Biochemist: The target is a STAS domain-containing protein from Desulfovibrionales: MFSCTVQGPPEHPVIKLSGNLTLDHSRDIHAELLARLPQASAITLDLADSEKSDLSFVQILCSLLKDEDKRISFVNLPTHLLENAASLGADGLIKEITSRTEENV

The starting nanobody, numbered sequentially along its chain, is: QLQLVESGGGLVQAGGSMRLSCAASGSLEFYVVGWHRQAPGKQRELVAAILLDKIKYDDSVKGRFTISRDNTKNTVYLQMNSLKVEDTAVYYCARGESNKRHYDYWGQGTQVTVSS

Structure prediction before any mutation:
């Protein structure tokens, strides 16, 4: 299961990605993000209701974070994402993702 | 599956110090780890929590208790100083996913008794 909800103004949307952020849904996940990028100057990803992810989601985030024209931030950064990023052996990527996270404890 | 084992509890006089340890059979690094306590007849309450470099304390223990973590030993600590009789409780260690508002794994608890 995967679902996407969006709140806030189109210039600064909060995009909530829920359920399985996995390869089976990667095209839909990417499409939801692409639909909002042209209008946004900053995007917040809310992952509170994400249940699991795999390396396909990490790859989508890597691609998204390379876009220097948009500010990307996170709320509710999940353990599954941190573990998947660590499995790539990329300390820099983990640092990048966590530095963009607004809430933790 | 994941096991959490608390140790270090016991009897201590008011004003004293005690250090609790929570040893895990697996990684704690990317998880929320919390110390909770439950006094007789009361509800279990959060005392302190740690996630990465972020730490939260209950107001009743700020300045007296310190939570810390050693990821190489899969262990979280609670240093308790200036203990009060009202700190008497069973202390539990728990682990949860960082984006959830609940803990999935709990230890058995360790008794801390503060005598006047």
């Amino acid at each position: 299961m995967f679902s996407c909800t969006v709140q806030g103004p189109p210039e600064h949307p909060v995009i909530k990605l829920s359920g399985n952020l996995t390869l089976d849904h990667s095209r839909d996940i990417h499409a939801e993000l692409l639909a909002r990028l042209p209008q946004a100057s900053a995007i917040t990803l809310d992952l509170a209701d994400s249940e699991k992810s795999d390396l396909s989601f990490v790859q989508i985030l890597c691609s998204l974070l390379k876009d220097e024209d948009k500010r990307i931030s996170f709320v509710n950064l999940p353990t599954h994402l941190l573990e998947n990023a660590a499995s790539l052996g990329a300390d820099g990527l983990i640092k990048e993702i966590t530095s963009r996270t607004e809430e933790n404890v | 599956q994941l096991q959490l084992v608390e140790s270090g509890g016991g009897l201590v006089q008011a004003g004293g110090s005690m250090r609790l340890s929570c040893a895990a059979s697996g990684s704690l690094e990317f998880y929320v780890v919390g110390w909770h306590r439950q006094a007789p007849g009361k509800q279990r309450e959060l005392v302190a929590a740690i996630l990465l470099d972020k730490i939260k304390y209950d107001d009743s223990v700020k300045g007296r208790f310190t939570i810390s973590r050693d990821n190489t030993k899969n262990t979280v600590y609670l240093q308790m100083n200036s203990l009060k009789v009202e700190d008497t409780a069973v202390y539990y260690c728990a682990r949860g996913e960082s984006n959830k508002r609940h803990y999935d794994y709990w230890g058995q608890g360790t008794q801390v008794t503060v005598s006047s």

Structural biologist: All the structures and outcomes here are computed predictions, and none has been tested by experiment.

Biochemist: The first change is L to F at position 51, in CDR2, where the leucine only grazes the target's N104 and V105. Is this variant better, worse, or the same as the starting design?

Structural biologist: Better, by prediction, so it becomes the template for further changes. F51 rests against the target's L82 and V105. The larger ring probably reaches hydrophobic surface that leucine falls short of, bridging a helix and a loop.

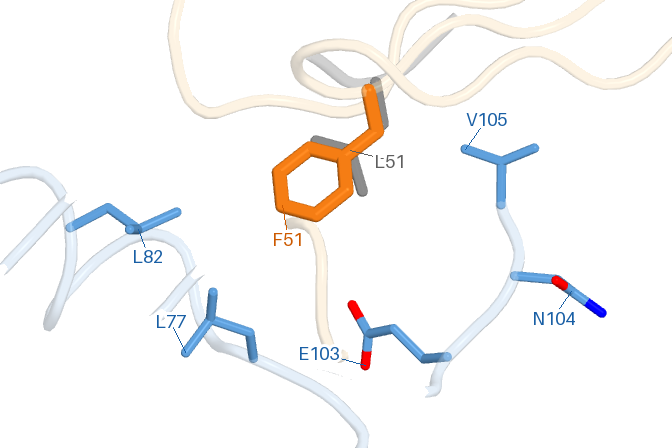
L to F at position 51 near target L77, L82, N104 and V105, with the old side chain gray, the new one orange and target residues blue. Throughout, dashed lines are the polar contacts of just the one model drawn; the text follows the consensus of the predictions, so the two can differ.

Biochemist: Also in CDR2, I55 just brushes the target's V105. Tell me whether I to Y at position 55 affects binding.

Structural biologist: It doesn't appear to in the predictions, and the template stays. Tyrosine makes the same marginal contact, which suggests that its added bulk finds little to engage.

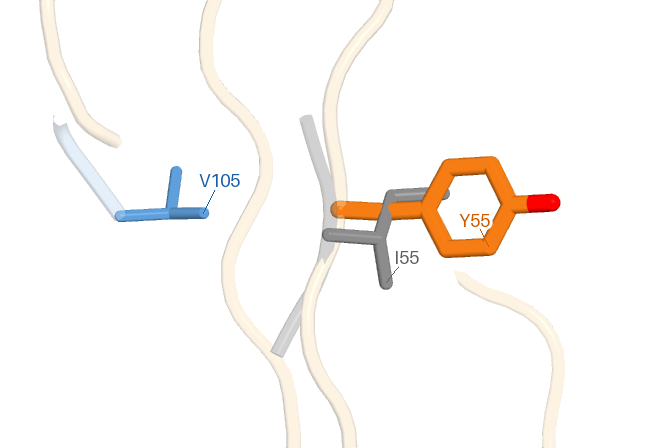
I to Y at position 55, with target V105.

Biochemist: In CDR1, F30 lies against the target's helical L82, E83 and A86, and its backbone hydrogen-bonds to T79. Is binding preserved, improved, or reduced following F to A at position 30?

Structural biologist: Predicted binding is greatly reduced, so F30 stays. The variant cannot be placed reliably on the target. A lone methyl group presumably leaves bare the helix surface that the ring covers.

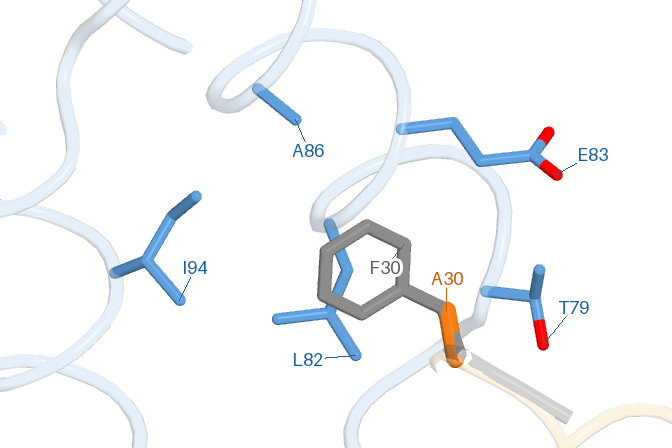
F to A at position 30, with target T79, L82, E83, A86 and I94.

Biochemist: The binder's I50, in CDR2, has only glancing contact with target V105. Does I to L at position 50 strengthen binding?

Structural biologist: No, modelled binding stays about the same, and the change is not kept. Leucine also just skims V105, so reshaping this side chain probably alters little that the target meets.

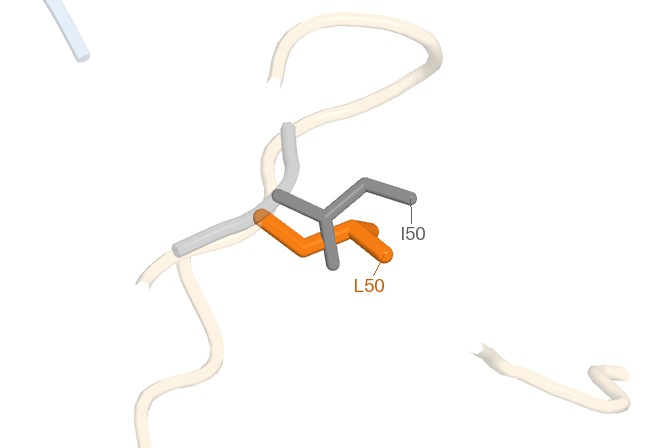
I to L at position 50, with no target residue close enough to draw.

Biochemist: K56 in CDR2 leans on the target's V105. With K to W at position 56, is the variant better, worse, or the same as the template?

Structural biologist: Worse, as computed, so lysine remains. Tryptophan still meets V105, but in CDR3, N99 loses a hydrogen bond to the backbone of target S50, and K100 loses a salt bridge with target E51. The bulky indole may shift the binder enough to disturb those polar contacts.

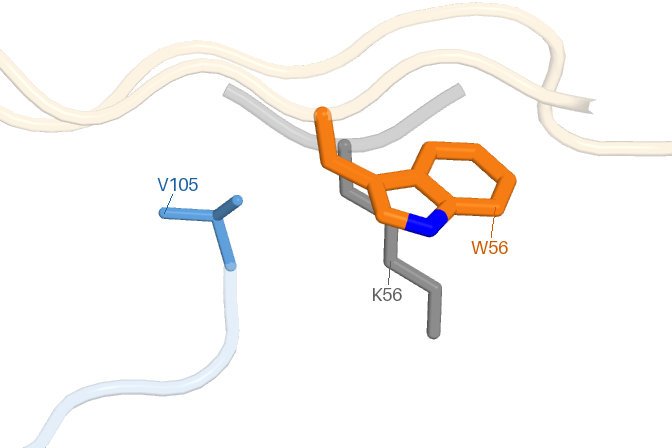
K to W at position 56, beside target V105.

Biochemist: Y31 in CDR1 sits against the target's T79 and E83 and hydrogen-bonds to E83. Tell me whether Y to L at position 31 affects binding.

Structural biologist: It seems to: predicted binding weakens, and the change is dropped. Leucine scarcely reaches T79 and no longer engages E83, although binder K54 gains contact with target T101. Losing the flat ring, its polar group, or both could explain the decline.

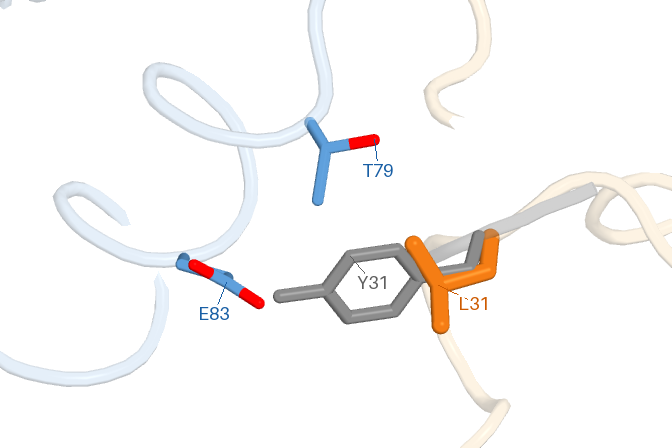
Y to L at position 31, with target T79 and E83.

Biochemist: A49 in CDR2 is just within reach of target V105. Is binding preserved, improved, or reduced following A to R at position 49?

Structural biologist: Preserved, in the predictions, so the template is unchanged. Arginine makes fuller contact with V105, but a valine side chain offers its charge nothing, which may be why no benefit follows.

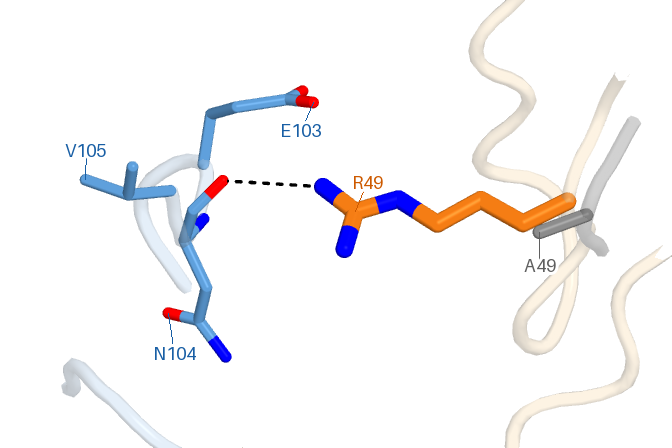
A to R at position 49, near target E103, N104 and V105.

Biochemist: Back to the binder's F30, whose ring covers target L82, E83 and A86. Does F to L at position 30 strengthen binding?

Structural biologist: No, computed binding gets much weaker, and the template keeps F30. No dependable arrangement of the complex emerges. Leucine is sizeable and nonpolar, so hydrophobic character alone seems insufficient here.

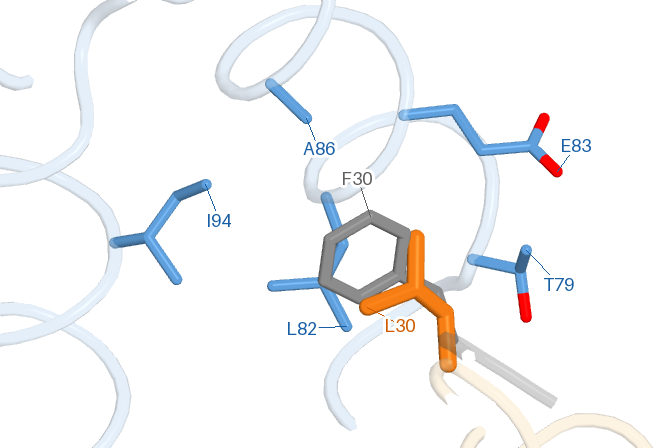
F to L at position 30, with target T79, L82, E83, A86 and I94.

Biochemist: In CDR3, R101 hydrogen-bonds to the target's loop residue N76. Is the variant with R to K at position 101 better, worse, or the same as the template?

Structural biologist: About the same, by prediction, and it is not adopted. Lysine holds no lasting contact with the target, while binder K54 picks up target T101. The bond to N76 appears dispensable.

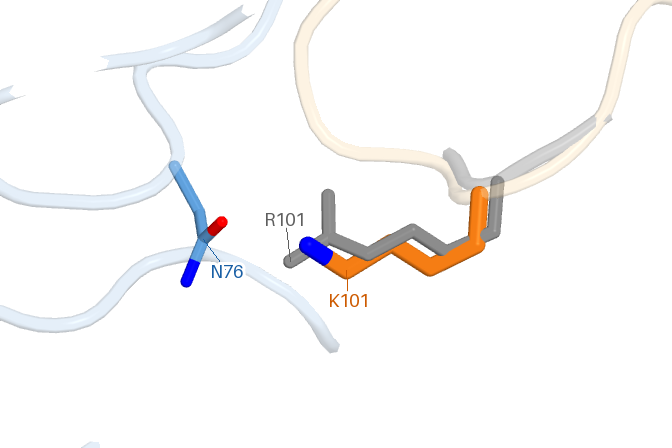
R to K at binder position 101, with target N76.

Biochemist: Next is F to I at position 30, again replacing the ring beside target L82, E83 and A86. Tell me whether that affects binding.

Structural biologist: It seems to: modelled binding weakens sharply, so the change is discarded. The binder's placement is too uncertain to read contacts from. Branched isoleucine probably cannot reproduce the broad, flat face that phenylalanine presents to the helix.

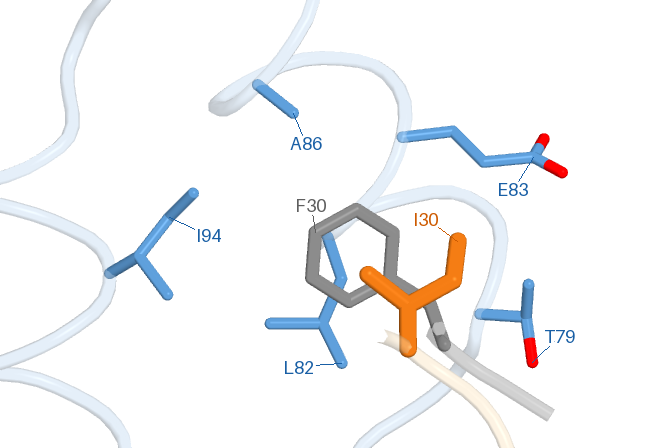
F to I at position 30, with target T79, L82, E83, A86 and I94.

Biochemist: N99 in CDR3 hydrogen-bonds to the backbone of target L47, A48 and S50, and nestles against N76 and P78. Is binding preserved, improved, or reduced following N to V at position 99?

Structural biologist: It is predicted to be preserved, and N99 stays. Valine cannot make those side-chain bonds, but fits against target A48, N76 and P78. Binder F30 gains contact with target I94, and binder L52 with target L82. Meanwhile, binder Y31 loses its packing against target E83, and binder S98 loses some hydrogen bonding to target T79. New nonpolar contacts may offset the losses.

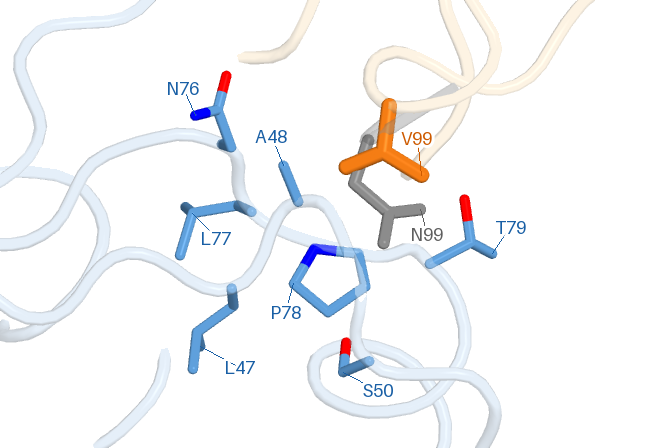
N to V at position 99, among target L47, A48, S50, N76 and P78.

Biochemist: The target residues under the binder's F30 include acidic E83 as well as L82 and A86. Does F to K at position 30 strengthen binding?

Structural biologist: No, binding is expected to be far weaker, and the template stands. There is no trustworthy bound structure. Any attraction to E83 is presumably outweighed by losing the ring and putting a charge beside nonpolar residues.

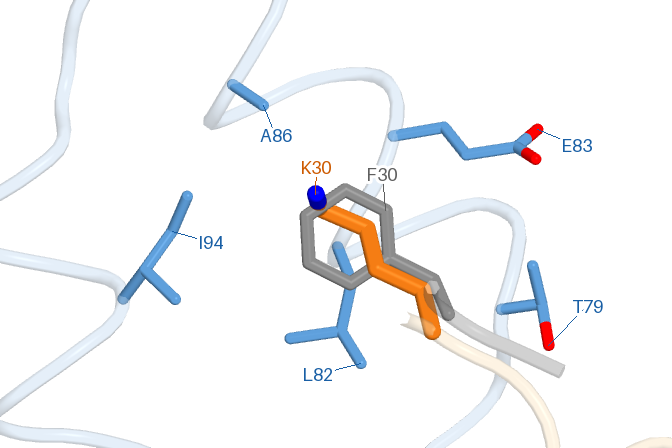
F to K at position 30, with target T79, L82, E83, A86 and I94.

Biochemist: F to T at position 30 puts a small polar residue where the ring meets target L82, E83 and A86. Is that better, worse, or the same?

Structural biologist: Far worse, as modelled, so F30 is retained. Again the binder has no well-defined placement. Threonine probably covers too little of the patch, and its hydroxyl is a poor match for leucine and alanine.

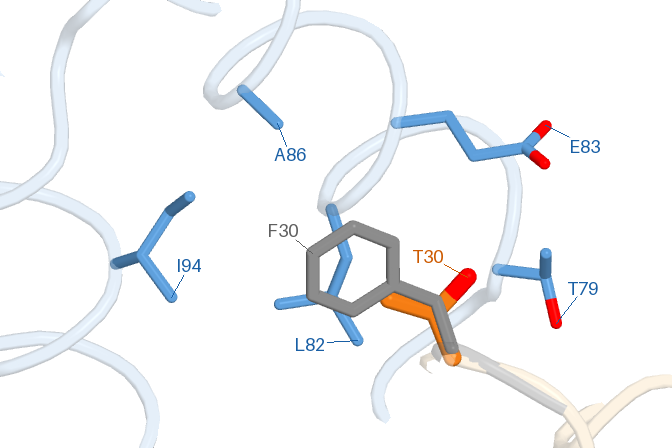
F to T at position 30, overlaid on the template's pose, with target T79, L82, E83, A86 and I94.

Biochemist: The binder's Y31 touches target T79 and E83, with a hydrogen bond to the latter. Tell me whether Y to H at position 31 affects binding.

Structural biologist: It doesn't appear to in the predictions, and tyrosine stays. Histidine keeps the T79 contact without engaging E83, and binder E97 gains a hydrogen bond to T79. Given that leucine fares worse, a flat ring against T79 may matter more than the bond to E83.

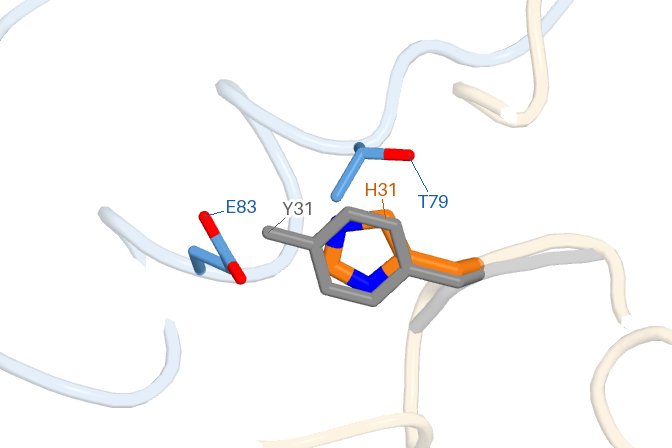
Y to H at position 31, with target T79 and E83.

Biochemist: Returning to binder N99, which bonds to the target's backbone at L47, A48 and S50 and adjoins N76 and P78: is binding preserved, improved, or reduced following N to F at position 99?

Structural biologist: Computed binding is severely reduced, and the change is left behind. No convincing complex is predicted. Since valine is tolerated without asparagine's hydrogen bonds, the likelier problem is a ring too large for the space between these target loops.

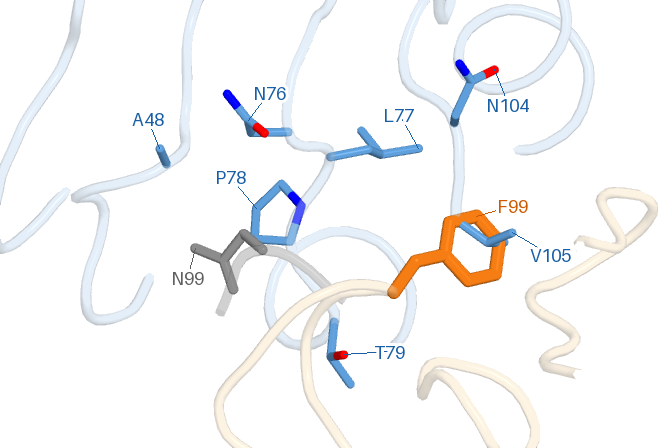
N to F at position 99, overlaid on the template's pose, with target A48, N76, L77, P78 and T79.

Biochemist: Does R to T at position 101, replacing the binder arginine that hydrogen-bonds to target N76, strengthen binding?

Structural biologist: No, predicted binding stays about the same, as does the template. Threonine makes no persistent target contact, and binder F51 loses its contact with target V105. Together with the lysine variant, this suggests that neither length nor positive charge is essential here.

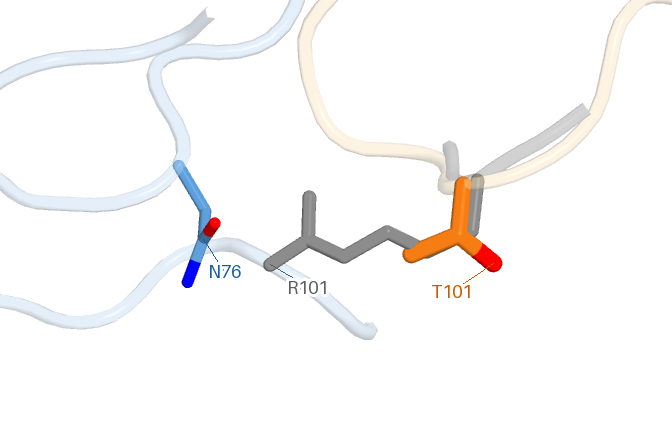
R to T at binder position 101, with target N76.

Biochemist: S98 in CDR3 hydrogen-bonds to the backbone of target L77 and T79 and to T79's side chain, and its own backbone also bonds to T79. Is S to G at position 98 better, worse, or the same as the template?

Structural biologist: Better, by prediction, and it joins F51 in the new template. Glycine keeps only the bond from its backbone to T79. Elsewhere, binder F51, L52 and N99 gain close contact with target L77, L82 and A48, respectively. Removing the side chain may let the loop settle closer, with improved packing more than repaying the lost hydrogen bonds.

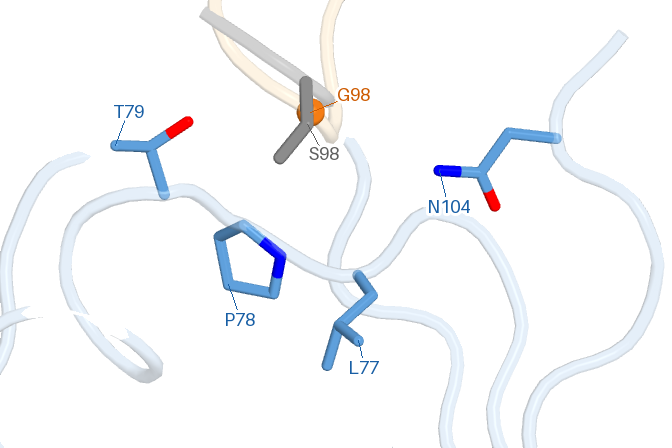
S to G at position 98, with target L77, P78, T79 and N104.

Biochemist: G96, also in CDR3, has no consistent contact with the target. Does G to R at position 96 strengthen binding?

Structural biologist: Yes, it strengthens modelled binding, and the change is kept. R96 hydrogen-bonds to the backbone of target N104, and binder K54 gains a bond to the backbone of target T98. Arginine's length probably carries a hydrogen-bond donor to a loop that glycine cannot reach.

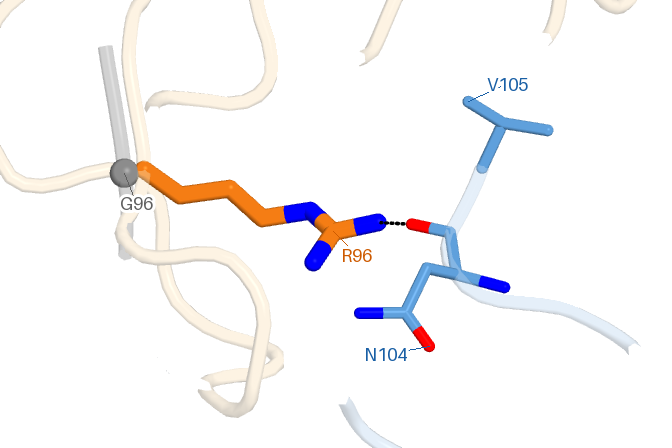
G to R at position 96, with target N104 and V105.

Biochemist: Which design is best overall?

Structural biologist: The one combining L to F at position 51, S to G at position 98 and G to R at position 96. It is predicted to bind far better than the starting design, and its interface is modelled with confidence.

Its sequence is: QLQLVESGGGLVQAGGSMRLSCAASGSLEFYVVGWHRQAPGKQRELVAAIFLDKIKYDDSVKGRFTISRDNTKNTVYLQMNSLKVEDTAVYYCARREGNKRHYDYWGQGTQVTVSS

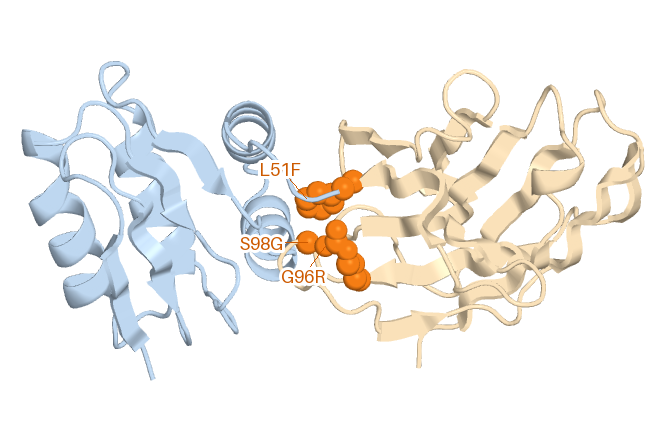
The whole final complex, with the target pale blue, the binder pale orange and side chains that differ from the start as orange spheres.

Biochemist: What does this target want from a binder?

Structural biologist: The predictions favor aromatic rings around the target's L82. Binder F30 covers target L82, E83, A86 and I94, while binder F51 meets target L77, L82 and N104. Binder position 31 seems to need a ring against target T79, with tyrosine or histidine both serving.

In CDR3, they favor arginine at 96 to reach the backbone of target N104, glycine at 98 to bond through its backbone to target T79 and N104, and a compact residue such as asparagine or valine at 99, between the target's loops. The changes tried at binder positions 49, 50, 55 and 101 make little difference.

What they disfavor in the binder is trading F30 for a small, aliphatic, polar or positively charged side chain, putting leucine at 31, or adding a bulky ring at 56 or 99.